# Nanobody mutations against a DUF3224 domain-containing protein

The target is a bacterial DUF3224 domain-containing protein.

Target sequence: MGKSEATGTFEVRLTPAESGDGPIGTLSIDKTFQGDLQGTSVGQMLAFRTPVEGSAGYVAMERVTGTLAGRHGSFTLQHNGLMDRGAPSLAVVVVPDSGTDGLSGLTGTMEIIVSPGRHDYCFHYGLPA

Starting nanobody, numbered sequentially: QVQLQESGGGSVQAGGSLTLSCAASGYDSDFFSMGWFRQAPGKENEGVAAISAENGRTTYADSVKGRFTISRDNAKDTVYLRMNSLKPEDTAIYYCASGLFFTMSSASYQYWGQGTQVTVSS

Predicted structure:
């Protein structure tokens, strides 16, 4: 099993739930991935915003369907994100054994880099032979 | 289709003023905080100003405090950046951004405009 990197960009849409009146926000996630990972995802986010600038948190799950390294299948990414007075931390990991079909056995972590007009990803993954 | 469209950029002499506008469409823009970011040649982008979706609070980079004002008109889905007392170091491409959280960190912004050039000559 070799270590590999996939890079590219994605578009994202976050849609707030209409009935989410409580202090914890609920949003749906829709992404389209381009580059080495090609596909789409759908997911759900829970987010908490604080009155302190730069302090907030979220968790999310998103199910990706697409093609990676010539293999087609699905897998699930789990997000745990925090910002502590502007200091970010983010973990985006493949849920163990969530891969299907050509992506069965997929493991990995994803880095997300945001710049004006651009969401880049770097996906560090492993696949069985 | 989410769209953020900046306008109001241009050239001005030092000491002058400009107002940037950003029209938002295609999503629930009132739910999201809005920010202005800028990128000068050869530099990383930096947060200039942000306005909170929840309570309308504002924050500014130290370099622009007292000179720039961010404001928001939810009826028009538009955010503004009034820039007074402009300096040559304010020269940059200015980007409007929309994100879930109230912050000056660009990493927390999901939607971005194409940018508008501001040039301040001495």
């Amino acid at each position: 099993m070799g270590k590999s990197e996939a890079t590219g960009t994605f578009e994202v849409r976050l849609t707030p739930a209409e009935s989410g009146d409580g202090p914890i926000g609920t949003l749906s996630i829709d992404k389209t991935f381009q580059g080495d990972l090609q596909g789409t995802s759908v997911g759900q986010m829970l987010a908490f915003r604080t009155p302190v600038e730069g302090s907030a948190g979220y968790v999310a799950m998103e199910r990706v369907t697409g093609t990676l390294a010539g293999r087609h299948g699905s897998f699930t990414l789990q997000h745990n994100g925090l910002m502590d007075r502007g200091a970010p931390s983010l973990a985006v990991v493949v849920v163990p054994d969530s891969g299907t079909d050509g992506l069965s056995g997929l493991t990995g972590t994803m880095e997300i880099i945001v710049s004006p007009g651009r969401h880049d990803y770097c996906f560090h993954y492993g696949l069985p032979a | 289709q989410v769209q953020l469209q900046e306008s109001g950029g241009g050239s001005v002499q030092a000491g002058g003023s400009l107002t940037l506008s950003c029209a938002a469409s295609g999503y629930d823009s009132d739910f999201f905080s809005m920010g202005w970011f800028r990128q000068a040649p050869g530099k990383e982008n930096e947060g200039v100003a942000a306005i909170s979706a929840e309570n309308g609070r504002t924050t500014y980079a130290d370099s622009v405090k007292g000179r720039f004002t961010i404001s928001r008109d939810n009826a028009k889905d538009t955010v503004y950046l009034r820039m007074n007392s402009l300096k040559p170091e304010d020269t940059a491409i200015y980007y409007c951004a929309s994100g879930l959280f109230f912050t000056m960190s660009s990493a927390s912004y999901q939607y971005w405009g194409q940018g508008t050039q501001v040039t301040v000559s001495s």

All structures and binding outcomes here are computed, not measured.

## L to F at position 100, Y to L at position 109

The starting nanobody is the template, the best design so far. In its CDR3 loop, L100 rests against target L27 and R49, while Y109 grazes target V114 and H119. What follows from mutating both?

Result: The calculation strongly disfavors this design and finds no reliable binding arrangement. Either mutation could be responsible.

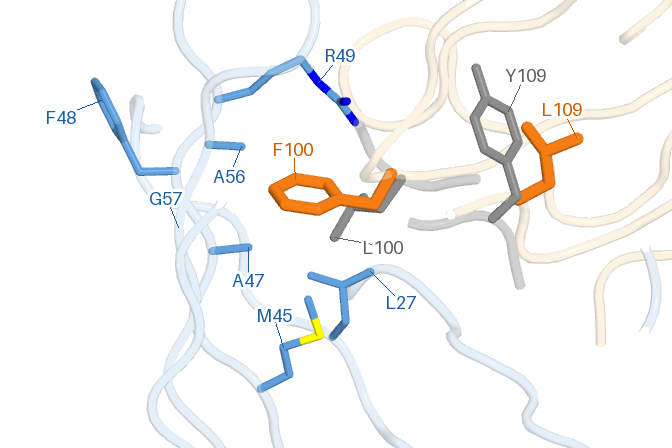
L to F at position 100 and Y to L at position 109 near target L27, A47 and R49, with old side chains gray, new ones orange and target residues blue. Only one of the repeated predictions is pictured each time, with dashes for its possible hydrogen bonds; the text counts only contacts that most of the models share.

## E to D at position 54, L to Q at position 100

Binder E54, in CDR2, forms a salt bridge with target R49, which L100 also touches. How does a shorter acid fare alongside a polar glutamine?

Result: The design scores far below the template, without a dependable pose. Shorter reach, lost hydrophobic contact or both may be to blame.

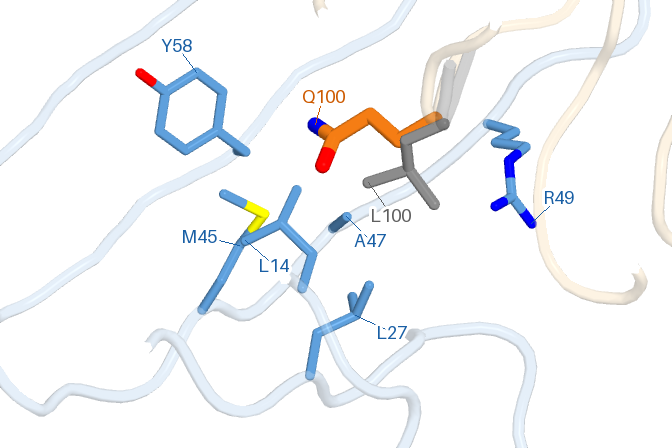
L to Q at position 100, with target L27, A47 and R49.

## L to Y at position 100

Binder L100 lies on target L27 and hydrogen-bonds through its backbone to R49. What does tyrosine do here?

Result: The modelled interface improves, and this becomes the template. Y100 keeps those contacts and adds target A47, while binder F101 reaches M45. Some CDR1 contacts disappear, but the larger ring probably covers this hydrophobic strand surface better.

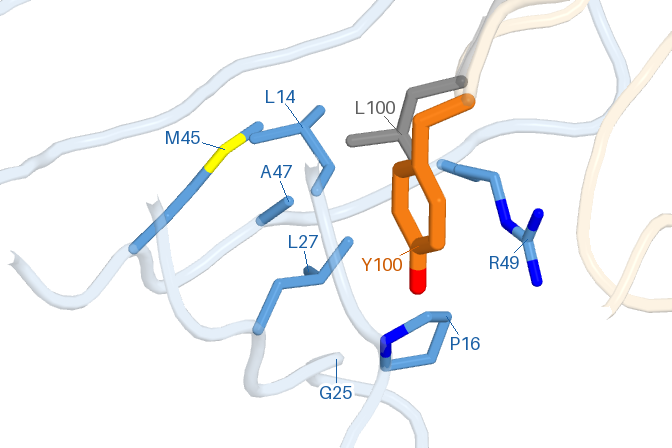
L to Y at position 100, with target L27, A47 and R49.

## F to W at position 32

Binder F32, in CDR1, sits against target L14 and P16. What happens with a larger ring?

Result: The mutation is predicted to be very harmful. W32 touches the same residues, but hydrogen bonds to target R13 and H119 vanish, as does binder F101's contact with Y58. The bulk may shift the nanobody.

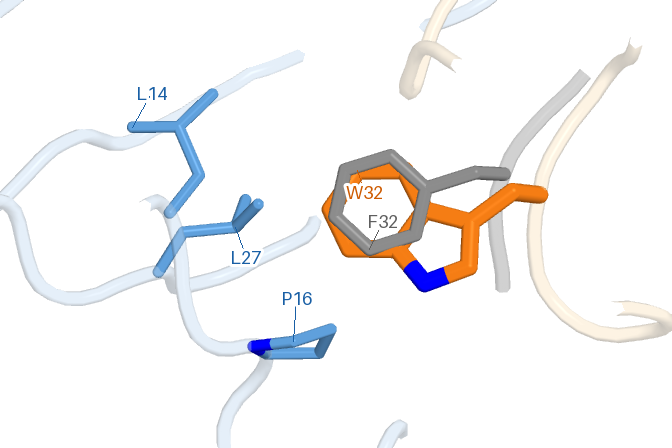
F to W at position 32, with target L14, P16 and L27.

## M to R at position 104

Binder M104, in CDR3, touches target E53 and bonds to it through the backbone. Does a positive charge matter?

Result: The design scores level with the template, which stays. R104 forms a salt bridge with E53, perhaps only offsetting the contacts it replaces.

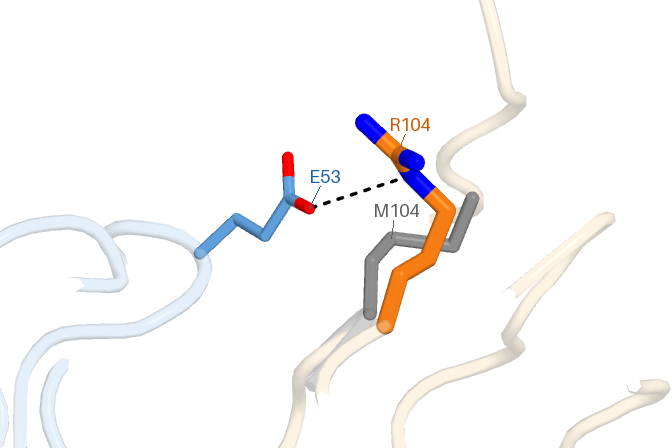
M to R at position 104, with target E53.

## R to Y at position 57, Y to Q at position 109

Binder R57, in CDR2, hydrogen-bonds to the backbone of target P51, and Y109 brushes V114 and H119. How does this pair fare?

Result: The modelled interface deteriorates sharply. Y57 leans on P51 without the hydrogen bond, Q109 makes no lasting contact, and CDR1 loses contacts with target R13 and L14. Either mutation might unsettle the loops.

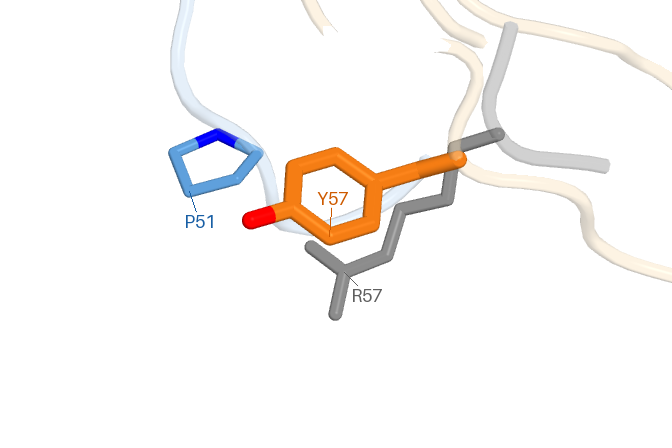
R to Y at position 57, with target P51.

## F to W at position 101, S to K at position 108

In CDR3, F101 nestles among target M45, A47, R49, A56, Y58 and M83, and S108 also meets M83. What do larger side chains do?

Result: The design falls far below the template, with no trustworthy modelled pose. Tryptophan may crowd the site, or charged lysine may sit poorly beside M83.

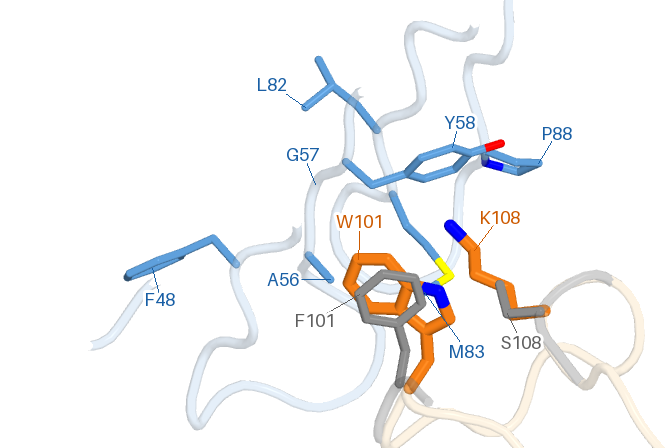
F to W at position 101 and S to K at position 108, laid onto the earlier design's pose, with target A56, Y58 and M83.

## Y to K at position 27, E to D at position 54

Binder Y27, in CDR1, skims target R13, while E54 touches and pairs with R49. What is the effect of mutating them together?

Result: The pair is disfavored by the calculation. D54 keeps the salt bridge but loses the packing, K27 finds no stable partner, and binder G26 loses its hydrogen bond to R13. Shorter reach or repulsion between K27 and R13 could contribute.

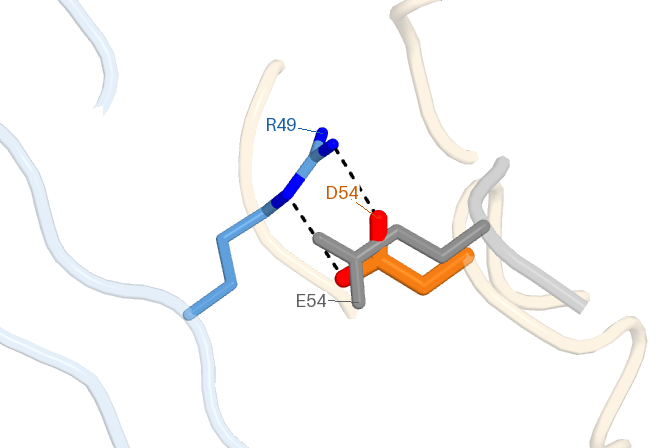
E to D at position 54, with target R49.

## S to N at position 105

Binder S105, in CDR3, lightly touches target E53 and G86. What does an amide change?

Result: The mutation is predicted to be harmless but no help, so the template stays. N105 only grazes target M83, G86 and P88, apparently too lightly to matter.

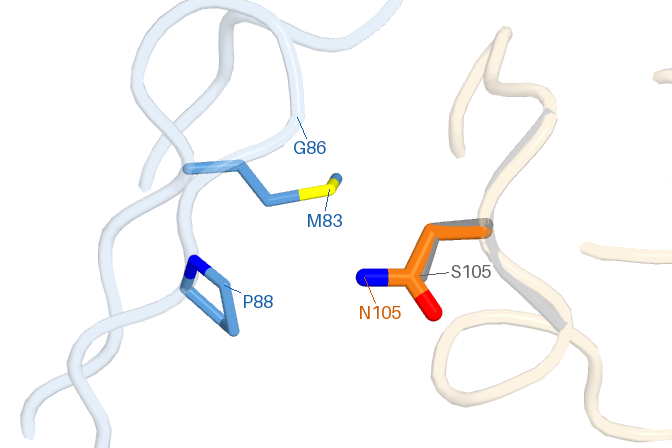
S to N at position 105, with target M83, G86 and P88.

## S to M at position 105

Binder S105 has only glancing contact with target E53 and G86. How does a long, nonpolar side chain compare?

Result: The modelled interface is about as good as before, and the template stands. M105 settles against G86, which probably offers little surface to bury.

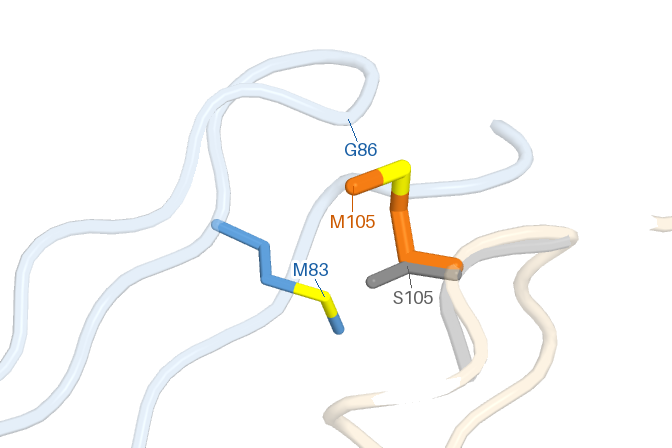
S to M at position 105, with target M83 and G86.

## Y to I at position 109, Y to L at position 111

Binder Y109 brushes target V114 and H119. Its CDR3 neighbor Y111 lies on R13 and hydrogen-bonds to the L14 backbone. What happens with aliphatic replacements?

Result: They are predicted to destabilize the complex greatly, leaving its arrangement uncertain. Y111's interactions may be missed, or Y109 may support the loop's shape.

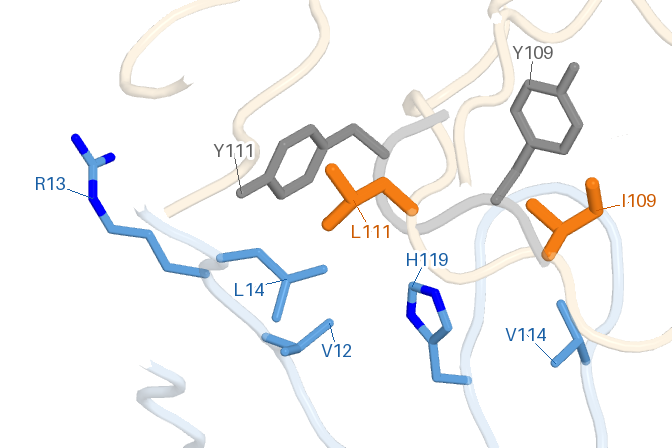
Y to I at position 109 and Y to L at position 111, with target R13, L14, V114 and H119.

## F to Y at position 102, A to L at position 107

In CDR3, F102 touches target E53 and shares a backbone hydrogen bond with G54, while A107 scarcely reaches V114. What do an added hydroxyl and a longer side chain bring?

Result: The calculation favors this design, making it the template. Y102 keeps its contacts and extends to target P51 and V52, while L107 meets P88 and V114. Both plausibly bury more surface, though their contributions cannot be separated.

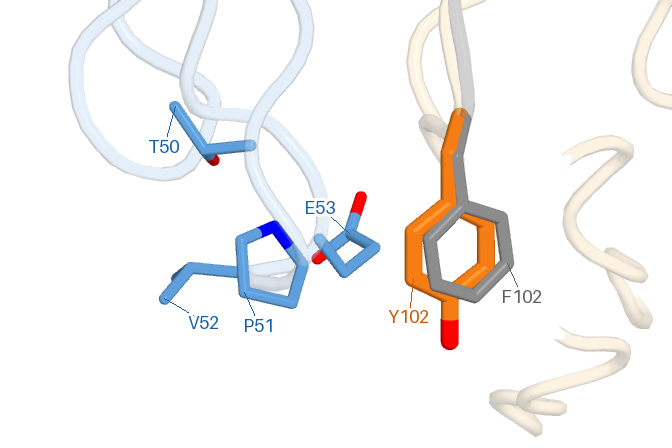
F to Y at position 102, with target P51, V52 and E53.

## Y to H at position 100

Binder Y100 covers target L27, A47 and R49. How does a smaller, more polar ring perform?

Result: It scores far below the template. H100 adds a hydrogen bond to R49 but loses A47, suggesting that hydrophobic coverage matters more here.

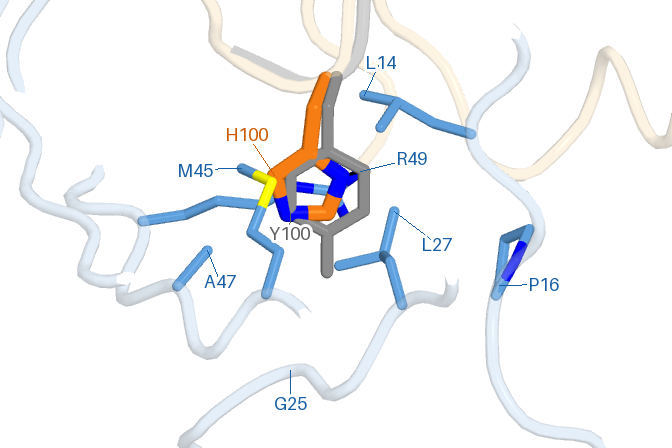
Y to H at position 100, with target L27, A47 and R49.

## Y to D at position 100

Binder Y100 lies against positively charged target R49, as well as L27 and A47. What does an acid do here?

Result: The mutation is strongly disfavored, and no credible pose emerges. Aspartate probably leaves the hydrophobic patch uncovered and is costly to bury.

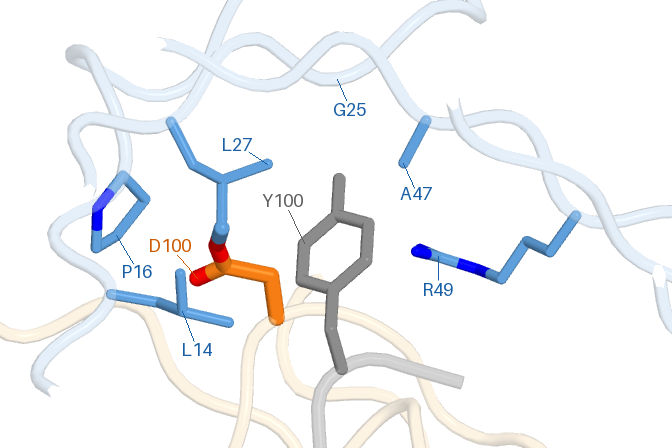
Y to D at position 100, with target L27, A47 and R49.

## S to N at position 105, S to G at position 108

Binder S105 now grazes target E53 and M83, and S108 rests on M83. How do these mutations behave together?

Result: They are predicted to stabilize the complex, giving a new template. N105 lies on M83 and hydrogen-bonds to the G86 backbone, while G108 has no persistent contact. Binder L107 moves from V114 to M83, and S106 meets V114. Asparagine alone was neutral on an earlier template, so glycine may let the loop resettle, although the intervening mutations could also matter.

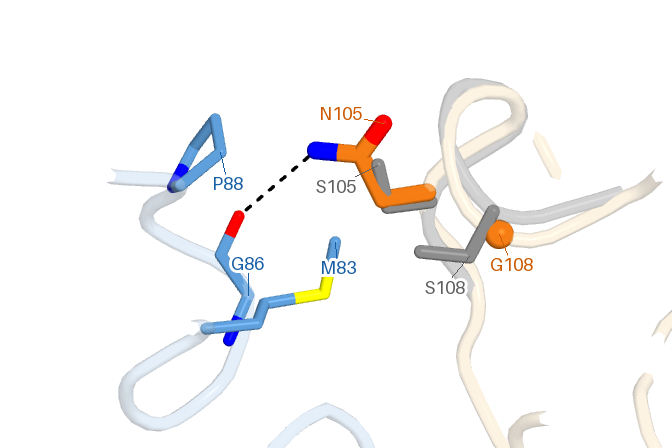
S to N at position 105 and S to G at position 108, with target M83, G86 and P88.

## T to P at position 103

Binder T103, in CDR3, hydrogen-bonds to target E53 and touches M83. What does rigid proline do?

Result: The modelled interface deteriorates, so the template is kept. P103 retains M83 but loses the E53 bond, and binder Y102 trades its backbone bond with G54 for a bond to T50. Proline probably distorts the loop.

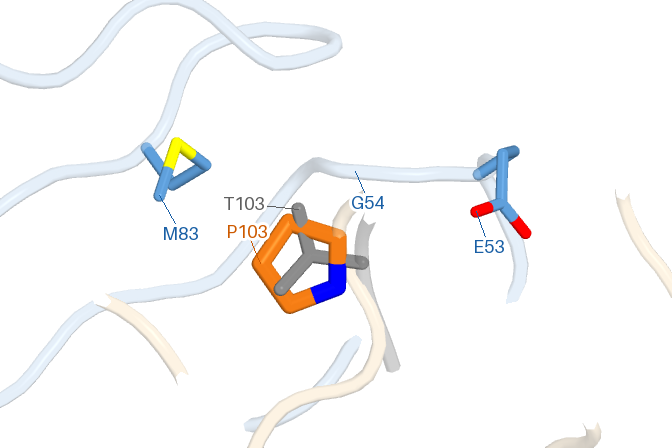
T to P at position 103, with target E53, G54 and M83.

## What this target wants from a binder

The best design carries Y100, Y102, N105, L107 and G108. It scores far above the starting nanobody, and its interface is predicted with confidence.

Its sequence: QVQLQESGGGSVQAGGSLTLSCAASGYDSDFFSMGWFRQAPGKENEGVAAISAENGRTTYADSVKGRFTISRDNAKDTVYLRMNSLKPEDTAIYYCASGYFYTMNSLGYQYWGQGTQVTVSS

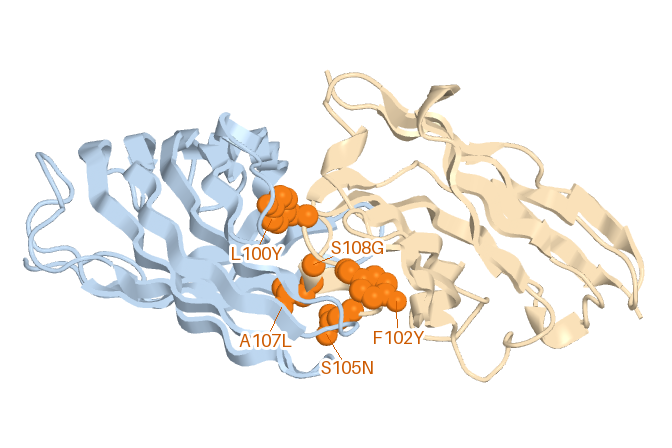
The final complex, with the target pale blue, the binder pale orange and side chains that differ from the start as orange spheres.

The predictions favor an aromatic CDR3 core: Y100 over target L27, A47 and R49, F101 among M45, A56 and Y58, and Y102 along the V52–G54 loop. They also favor hydrophobic L107 near target M83 and P88, with polar N105 and flexible G108, although these and Y102 helped only in paired mutations.

Around this core, they favor keeping binder F32 against target L14 and P16, E54 paired with R49, T103 bonded to E53 and Y111 beside R13. Framework W112 covers target V114 through G117.

The calculations argue against histidine or aspartate at binder position 100, tryptophan at 32 and proline at 103. Replacing Y109 also looks risky, though it was never mutated alone.